# Side-chain replacements in an antibody Fv against a YgiT-type zinc finger protein

The target was a YgiT-type zinc finger domain-containing protein from unclassified Spirochaetota, possibly a single domain of it.

Target sequence: MNIKQCPLCHNEVILGTALFSAELGEGVLIVKNVPATICPVCGEKWFDHETMIKLEAVADNARSRHALIEVVAFDAA

Starting Fv: VH: EVKLLESGGGLVKPGGSLKLSCTASGILLSDYSLSWVRQIPEKRLEWVASISQTGAIKYPDSVAGRFTISRDNVRNILYLQMSSLRSEDTALYYCARDAVLDYWGQGTLVTVSS VL: DIVMTQAAFSNPVTLGTSASISCRSTKSLLSSKGVDFLYWYLQKPGQSPQLLIYQGTDLESGVPNRFSSSGSGTDFTLRISRVEAEDVGVYYCAQSRQIPYTFGGGTKLEIK

Modelled complex:
């Protein structure tokens, strides 16, 4: 997703990193340092398509291992 | 997989109240801004409430003072409390995720009729 | 309020040909940073709306690239190249340039 101005507050967005969190059924995944577009005023965040593909793969791997709590860093490579 | 499911719709008399719920799975609602959008029987879509990730709330004048959006982050539920209901509030009510409304639930029907 | 205007029906199209759907706003949706706060949604029969295009021309993930949007300010056009049966439904434009956020009345895509 290529957000340039926040749809809610219209402030200029910044490029940064954010947490991604997801429920895995009986577990929780947290991925740190995920590249994101962020509204610095309202805190809204967006991840692009390539990033979401990688996050989905991380979540699928954690789910297949029946992880209860998993905290990992995002791998941009 | 993301799922949003609305509930709490039904038949109510003018002047009455209803509380709608939107339950979420696959995501944590605290990570997103959230909105209620209704679809009037003439197929018109109307925005009715939003709550930002930081808790900022907005309404159109048509529902301000009558509707209250709220979020329970512990239970992962979005709410719409509706009061002083009018016949023109009859619609299918959707909850939708984030500021661009990239994901919508299936909707819950509210009918206001005497 | 910003009024978003669409015709209720598109001209019927033959499968595999192109369709265009127009949307007009009573005020400019263009920001000082050159962003149009315009969105397109598709509601297929019996389904909830789905996002197609955001902030003017950007295509949502998973949406086929045969969908595109053009125009700026007050006049916008959604184009669908090589229309398929699955494209049947009602297309809505919407704006977030100012409160209240508003939707067009929807344009039903018809296939001959």
């Amino acid at each position: 997703m290529n957000i340039k101005q926040c749809p809610l507050c219209h402030n200029e967005v910044i490029l940064g990193t954010a947490l991604f969190s997801a429920e895995l059924g009986e577990g929780v995944l947290i991925v740190k340092n995920v590249p994101a577009t962020i509204c610095p005023v309202c805190g809204e965040k967006w991840f692009d398509h390539e990033t979401m593909i990688k996050l989905e793969a991380v979540a699928d791997n954690a789910r297949s291992r029946h992880a209860l709590i998993e905290v990992v860093a995002f791998d941009a490579a | 997989e993301v799922k949003l499911l609305e509930s709490g719709g039904g038949l109510v008399k003018p002047g009455g109240s209803l509380k709608l719920s939107c339950t979420a799975s696959g995501i944590l609602l605290s990570d997103y801004s959230l909105s209620w959008v209704r679809q009037i029987p003439e197929k018109r879509l109307e925005w009715v409430a939003s709550i930002s990730q930081t808790g900022a709330i907005k309404y159109p004048d048509s529902v301000a003072g009558r509707f209250t959006i709220s979020r329970d982050n512990v239970r992962n539920i979005l709410y719409l409390q509706m009061s002083s209901l009018r016949s023109e509030d009859t619609a299918l009510y959707y909850c939708a995720r984030d500021a661009v409304l990239d994901y919508w639930g299936q909707g819950t029907l509210v009918t206001v009729s005497s | 309020d910003i009024v978003m205007t669409q015709a209720a029906f598109s001209n019927p199209v033959t499968l595999g040909t192109s369709a265009s759907i127009s949307c007009r706003s009573t005020k400019s949706l263009l920001s000082s940073k050159g962003v149009d706060f315009l969105y397109w949604y598709l509601q297929k029969p019996g389904q909830s709306p789905q996002l197609l295009i955001y902030q003017g021309t950007d295509l949502e993930s998973g949406v086929p690239n045969r969908f595109s949007s053009s125009g700026s300010g007050t006049d916008f056009t959604l184009r669908i190249s090589r229309v398929e049966a699955e494209d049947v439904g009602v297309y809505y434009c919407a704006q977030s340039r100012q409160i209240p956020y508003t939707f067009g009345g929807g344009t039903k895509l018809e296939i001959k």

Every structure and binding outcome here was computed, and none was measured.

## CDR-H1 and the target's F20–E23 strand

Following H:L28I, the first candidate was predicted to bind about as tightly as the starting design, which remained the parent. (H: and L: mark the heavy and light chains, target residues have no prefix, and numbering is sequential along each chain.) Leucine had packed against S21, and isoleucine also reached A22, while H:T54 lost its contact with C42. Exchanging one aliphatic side chain for another seemed to matter little.

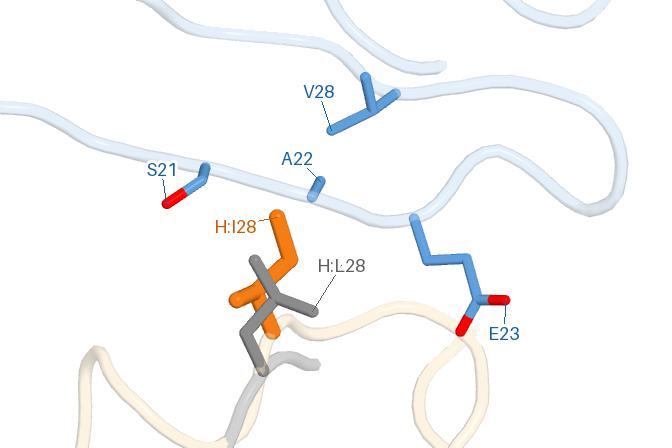
H:L28I beside S21, A22, E23 and V28, with the old side chain gray, the new one orange and target residues blue. Each close-up shows one of several predicted models, with close polar atoms joined by dashes; the text goes by what most predictions agree on, which may be fewer bonds.

When H:L28T and H:D31N were made together, predicted binding was far better, and this candidate became the parent. Threonine packed against F20 and A22 and hydrogen-bonded to the helix residue E56 through both its backbone and its hydroxyl, a group leucine lacks. Asparagine gave up the aspartate's salt bridge to K45, but touched F20 and bonded to the S21 backbone. Hydrogen bonding to E44 passed from H:S33 to H:Q53. The loop appeared better anchored, though neither replacement could be credited alone.

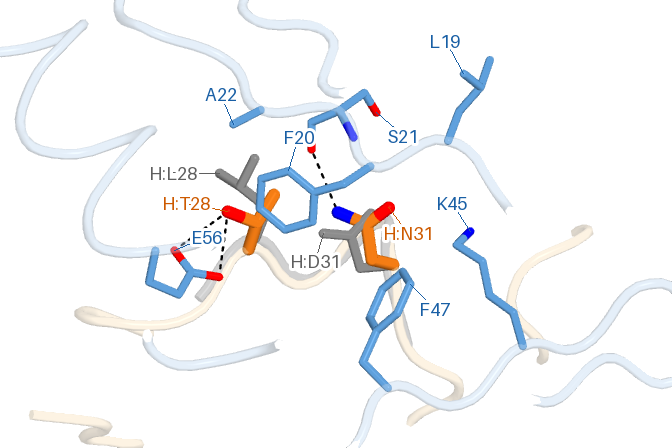
H:L28T and H:D31N near F20, S21, A22, K45 and E56, with the old binder laid onto the new pose.

## CDR-H2 and the E44–K45 strand

With H:Q53D installed, the binder was predicted to be roughly equivalent, and the parent stayed. Aspartate kept the hydrogen bonds involving backbone atoms and added a salt bridge to K45. However, it lost the glutamine's side-chain bond to E44 and placed a negative charge beside that glutamate. Attraction and repulsion may have cancelled.

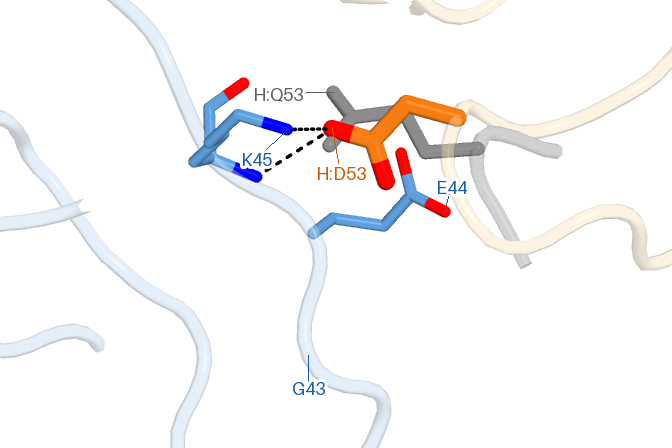
H:Q53D beside G43, E44 and K45.

In silico, the affinity of the candidate carrying H:S52T and L:T57D improved over the parent, and both replacements were carried forward. Serine and threonine alike only grazed L8 and E44, and position 57 in CDR-L2 made no lasting target contact before or after. The contacts did not explain the gain.

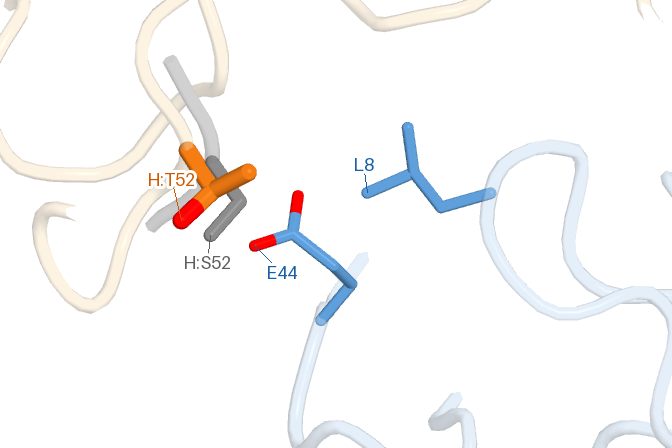
H:S52T near L8 and E44.

## CDR-H1 and its neighbouring loops

H:T28F with H:N31D was a predicted loss for binding, so the parent was kept. Phenylalanine lay across S21, A22, E23 and V28 but made neither bond to E56. Aspartate recovered the K45 salt bridge while losing F20 and the S21 backbone. H:Q53 also lost its bonds to E44, and the framework residue H:V2 left M52. Broader packing and an ion pair apparently could not replace that network.

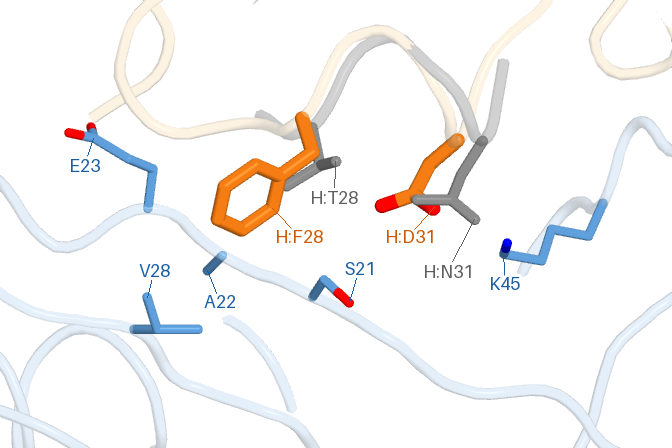
H:T28F and H:N31D near S21, A22, E23, V28 and K45, with the old binder laid onto the new pose.

Following H:Y32K and H:V100I, the binder was expected to bind less tightly, and neither was kept. Tyrosine had rested on F47 and M52, whereas lysine barely reached M52. In CDR-H3, isoleucine held P7 but traded M1 for I3, and H:D102 and L:Y54 also lost M1. Either the missing ring or the disturbed packing at the target's N-terminus could have been responsible.

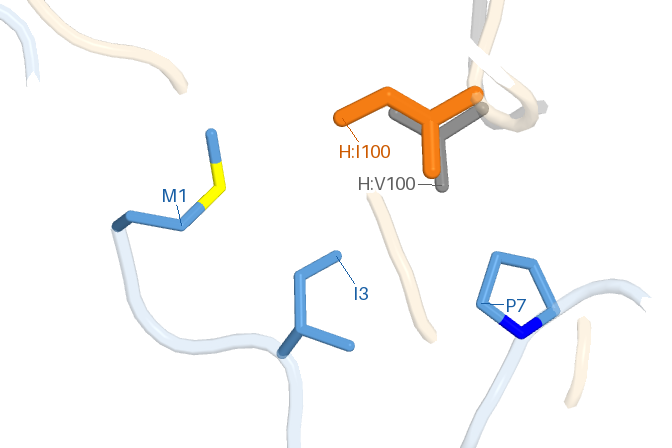
H:V100I beside M1, I3 and P7.

When H:Y32M and H:S33N were made, predicted binding was far poorer, and the parent stood. Methionine, although hydrophobic, also lost F47 and only brushed M52. Serine had been marginally in contact with E44, and asparagine sat just as loosely near L8, E44 and W46. New bonds from H:T52 and H:T54 to E44 did not compensate. Both substitutes at H:32 suggested that this patch suits a flat ring more than a flexible chain.

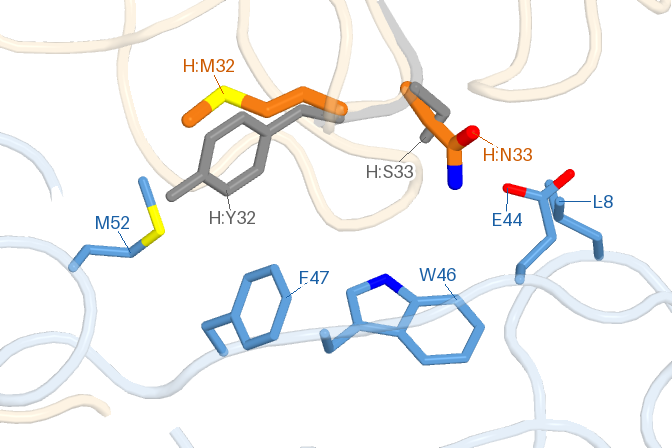
H:Y32M and H:S33N among L8, E44, W46, F47 and M52.

With H:I27R and L:S96K installed, the binder was modelled as far inferior and was set aside. Isoleucine had hardly touched E56, whereas arginine formed a salt bridge with it and packed on M52. Meanwhile H:T28 lost F20 and its backbone bond to E56, and H:V2 lost M52. In CDR-L3, lysine kept the serine's backbone bond to H10. Arginine may have displaced better contacts, but the lysine could not be ruled out.

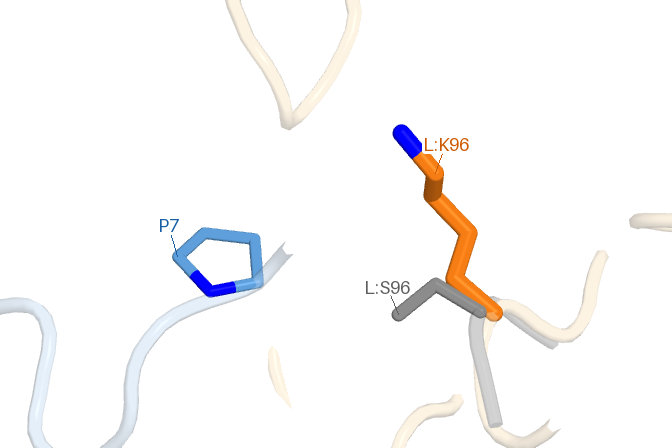
L:S96K near P7.

In silico, the affinity of the candidate with H:S30H and L:F37K fell far below the parent's, and it was dropped. No reliable pose emerged, so its contacts could not be read. In the parent, H:S30 only skimmed S21, while L:F37 in CDR-L1 packed against Q5, P7 and H10. Replacing that ring with a charge was a plausible but unconfirmed cause.

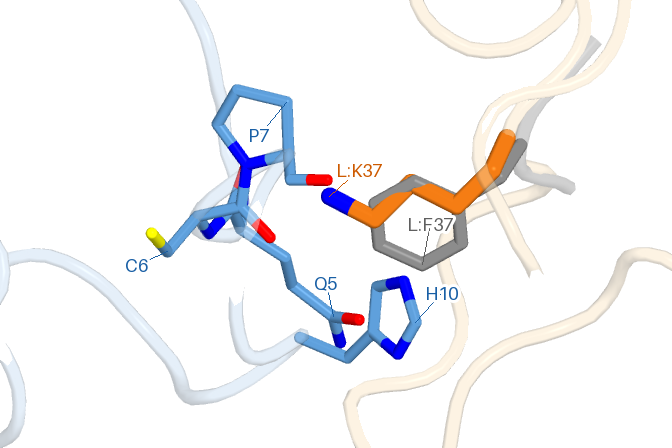
L:F37K near Q5, C6, P7 and H10, with the variant laid onto the earlier design's pose.

## H:28, between the strand and the helix

H:T28I with L:E60D was a large predicted loss, leaving the parent unchanged. Isoleucine is branched like threonine but has no hydroxyl. It kept A22 and lost F20 and both E56 bonds. Either acid at L:60 barely met M1, so the heavy-chain replacement seemed the likelier cause.

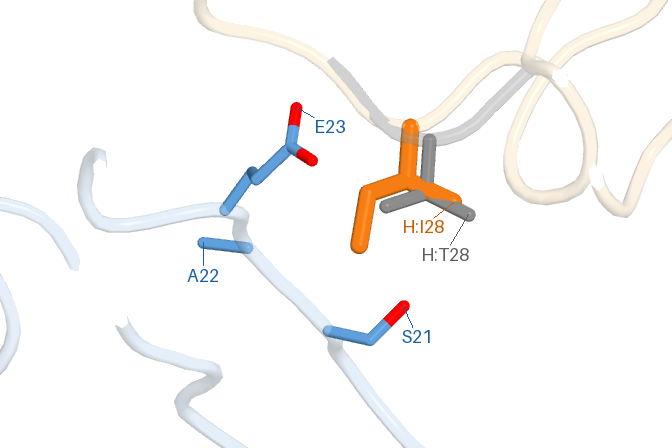
H:T28I near S21, A22 and E23, with the old binder laid onto the new pose.

Following H:T28L and H:A99S, the binder was predicted to bind far less tightly, and both were discarded. Leucine barely touched A22, and the contacts with F20 and E56 were gone. In CDR-H3, serine packed on P7 and L8 as alanine had, but brought a polar group to a nonpolar surface. Both could have contributed.

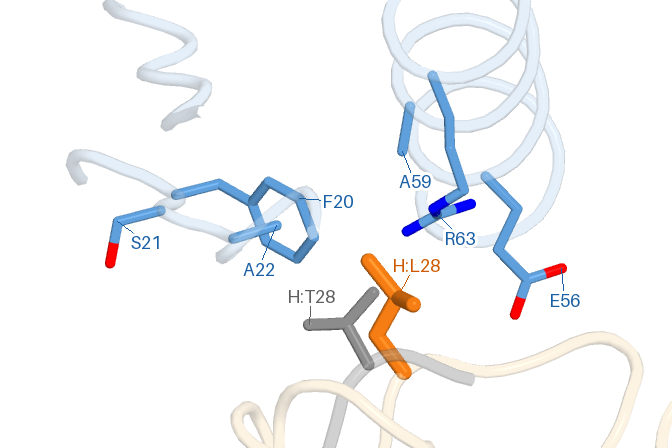
H:T28L near F20, S21, A22, E56, A59 and R63.

When H:T28S and L:L30Q were made, expected binding was poorer, and the parent was retained. Serine kept a hydroxyl but bonded to the backbone of S21 and E23 instead of E56. It held A22 and lost F20. L:30 had no stable target contact in either form. Threonine's methyl group may therefore have helped both to pack and to aim the hydroxyl.

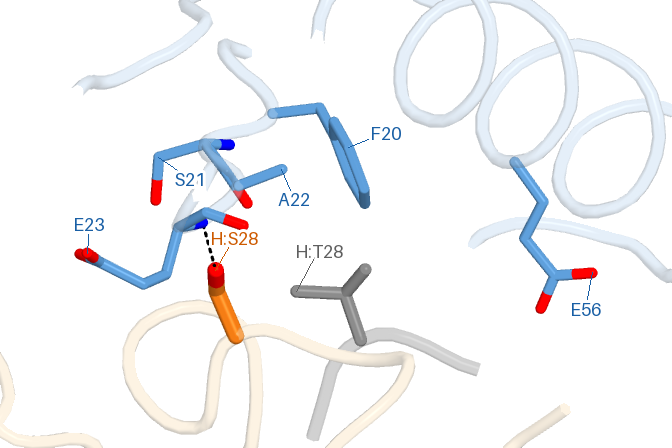
H:T28S among F20, S21, A22, E23 and E56.

## Contacts from CDR-H1, CDR-L1 and CDR-H3

With H:S30L and L:S31N installed, the binder was predicted to match the parent roughly, and neither was adopted. Leucine packed on S21, which serine had only grazed. Asparagine preserved the hydrogen bond to Q5 and added one to the H10 backbone, while L:V35 lost K4. The added contacts brought no evident net benefit.

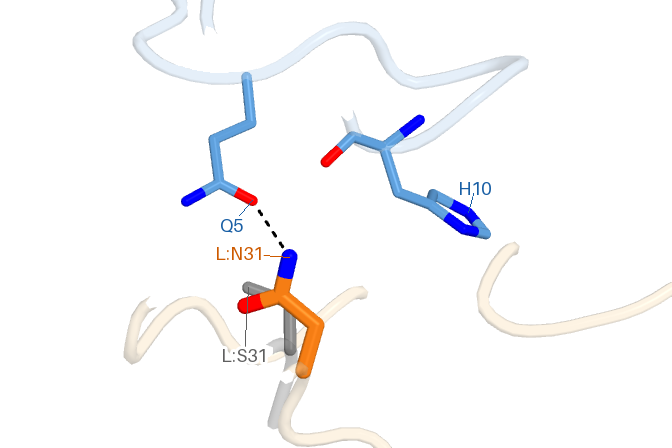
L:S31N beside Q5 and H10.

In silico, the H:A99I candidate's affinity improved, and it became the parent. Isoleucine packed against the same P7 and L8 as alanine, presumably covering more of their nonpolar surface. Elsewhere, H:K58 gained packing on L8, H:S33 bonded to E44 and L:E60 bonded to the M1 backbone. Because it was made alone, this replacement could be credited with the gain.

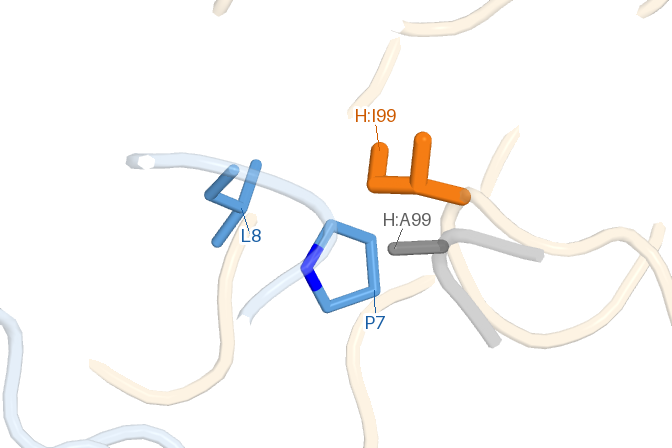
H:A99I against P7 and L8.

H:T28Q with H:S30P was a predicted loss for binding and was not kept. Glutamine retained F20, A22 and a side-chain bond to E56, but the backbone bond disappeared. Proline, like serine, scarcely touched S21. H:V2 lost M52, H:Y32 lost F47 and H:V74 lost E23. The longer side chain or the proline's restricted backbone may have shifted the loop.

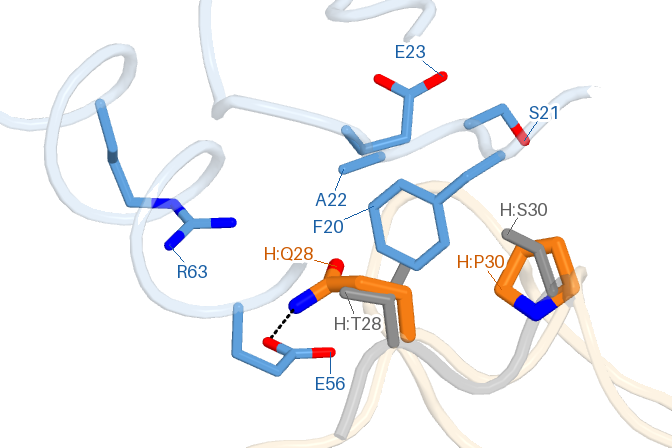
H:T28Q and H:S30P near F20, S21, A22, E23, E56 and R63.

## The whole interface

The best design carried H:L28T, H:D31N, H:S52T, H:A99I and L:T57D. It was predicted to bind far better than the start, with a confidently modelled interface.

Final Fv: VH: EVKLLESGGGLVKPGGSLKLSCTASGITLSNYSLSWVRQIPEKRLEWVASITQTGAIKYPDSVAGRFTISRDNVRNILYLQMSSLRSEDTALYYCARDIVLDYWGQGTLVTVSS VL: DIVMTQAAFSNPVTLGTSASISCRSTKSLLSSKGVDFLYWYLQKPGQSPQLLIYQGDDLESGVPNRFSSSGSGTDFTLRISRVEAEDVGVYYCAQSRQIPYTFGGGTKLEIK

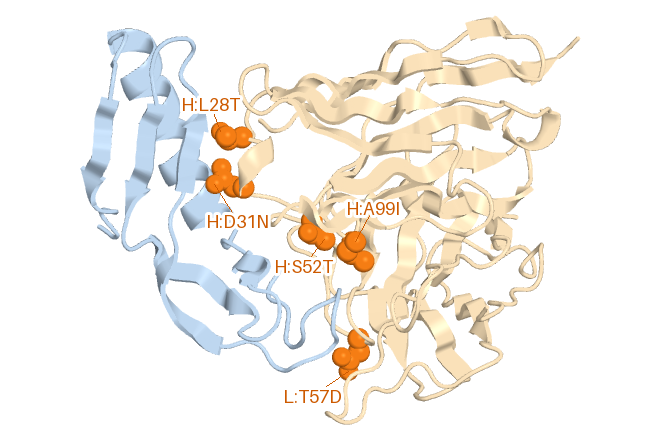
The final complex, with the target pale blue, the binder pale orange and side chains that differ from the start as orange spheres.

Across the target's strands and helix, the predictions favored threonine at H:28, packing on F20 and A22 while bonding to E56. They also favored asparagine at H:31 against F20 and S21, and tyrosine at H:32 over F47 and M52. Every candidate that replaced one of these three was predicted to be weaker, although each carried a second replacement. Glutamine and aspartate were comparable at H:53, beside E44 and K45.

At the N-terminal loop, the predictions favored a larger hydrophobic side chain at H:99 against P7 and L8, the only gain isolated to one replacement. The best design also kept H:V100 on M1 and P7, the L:F37 ring on Q5, P7 and H10, and a small polar residue at L:31 for Q5.

The predictions argued against exchanging those aromatic rings for flexible or charged side chains, and against gaining a salt bridge at the expense of existing hydrogen bonds. They also disfavored changes that broke the H:28 backbone bond to E56 or drew H:V2 away from M52.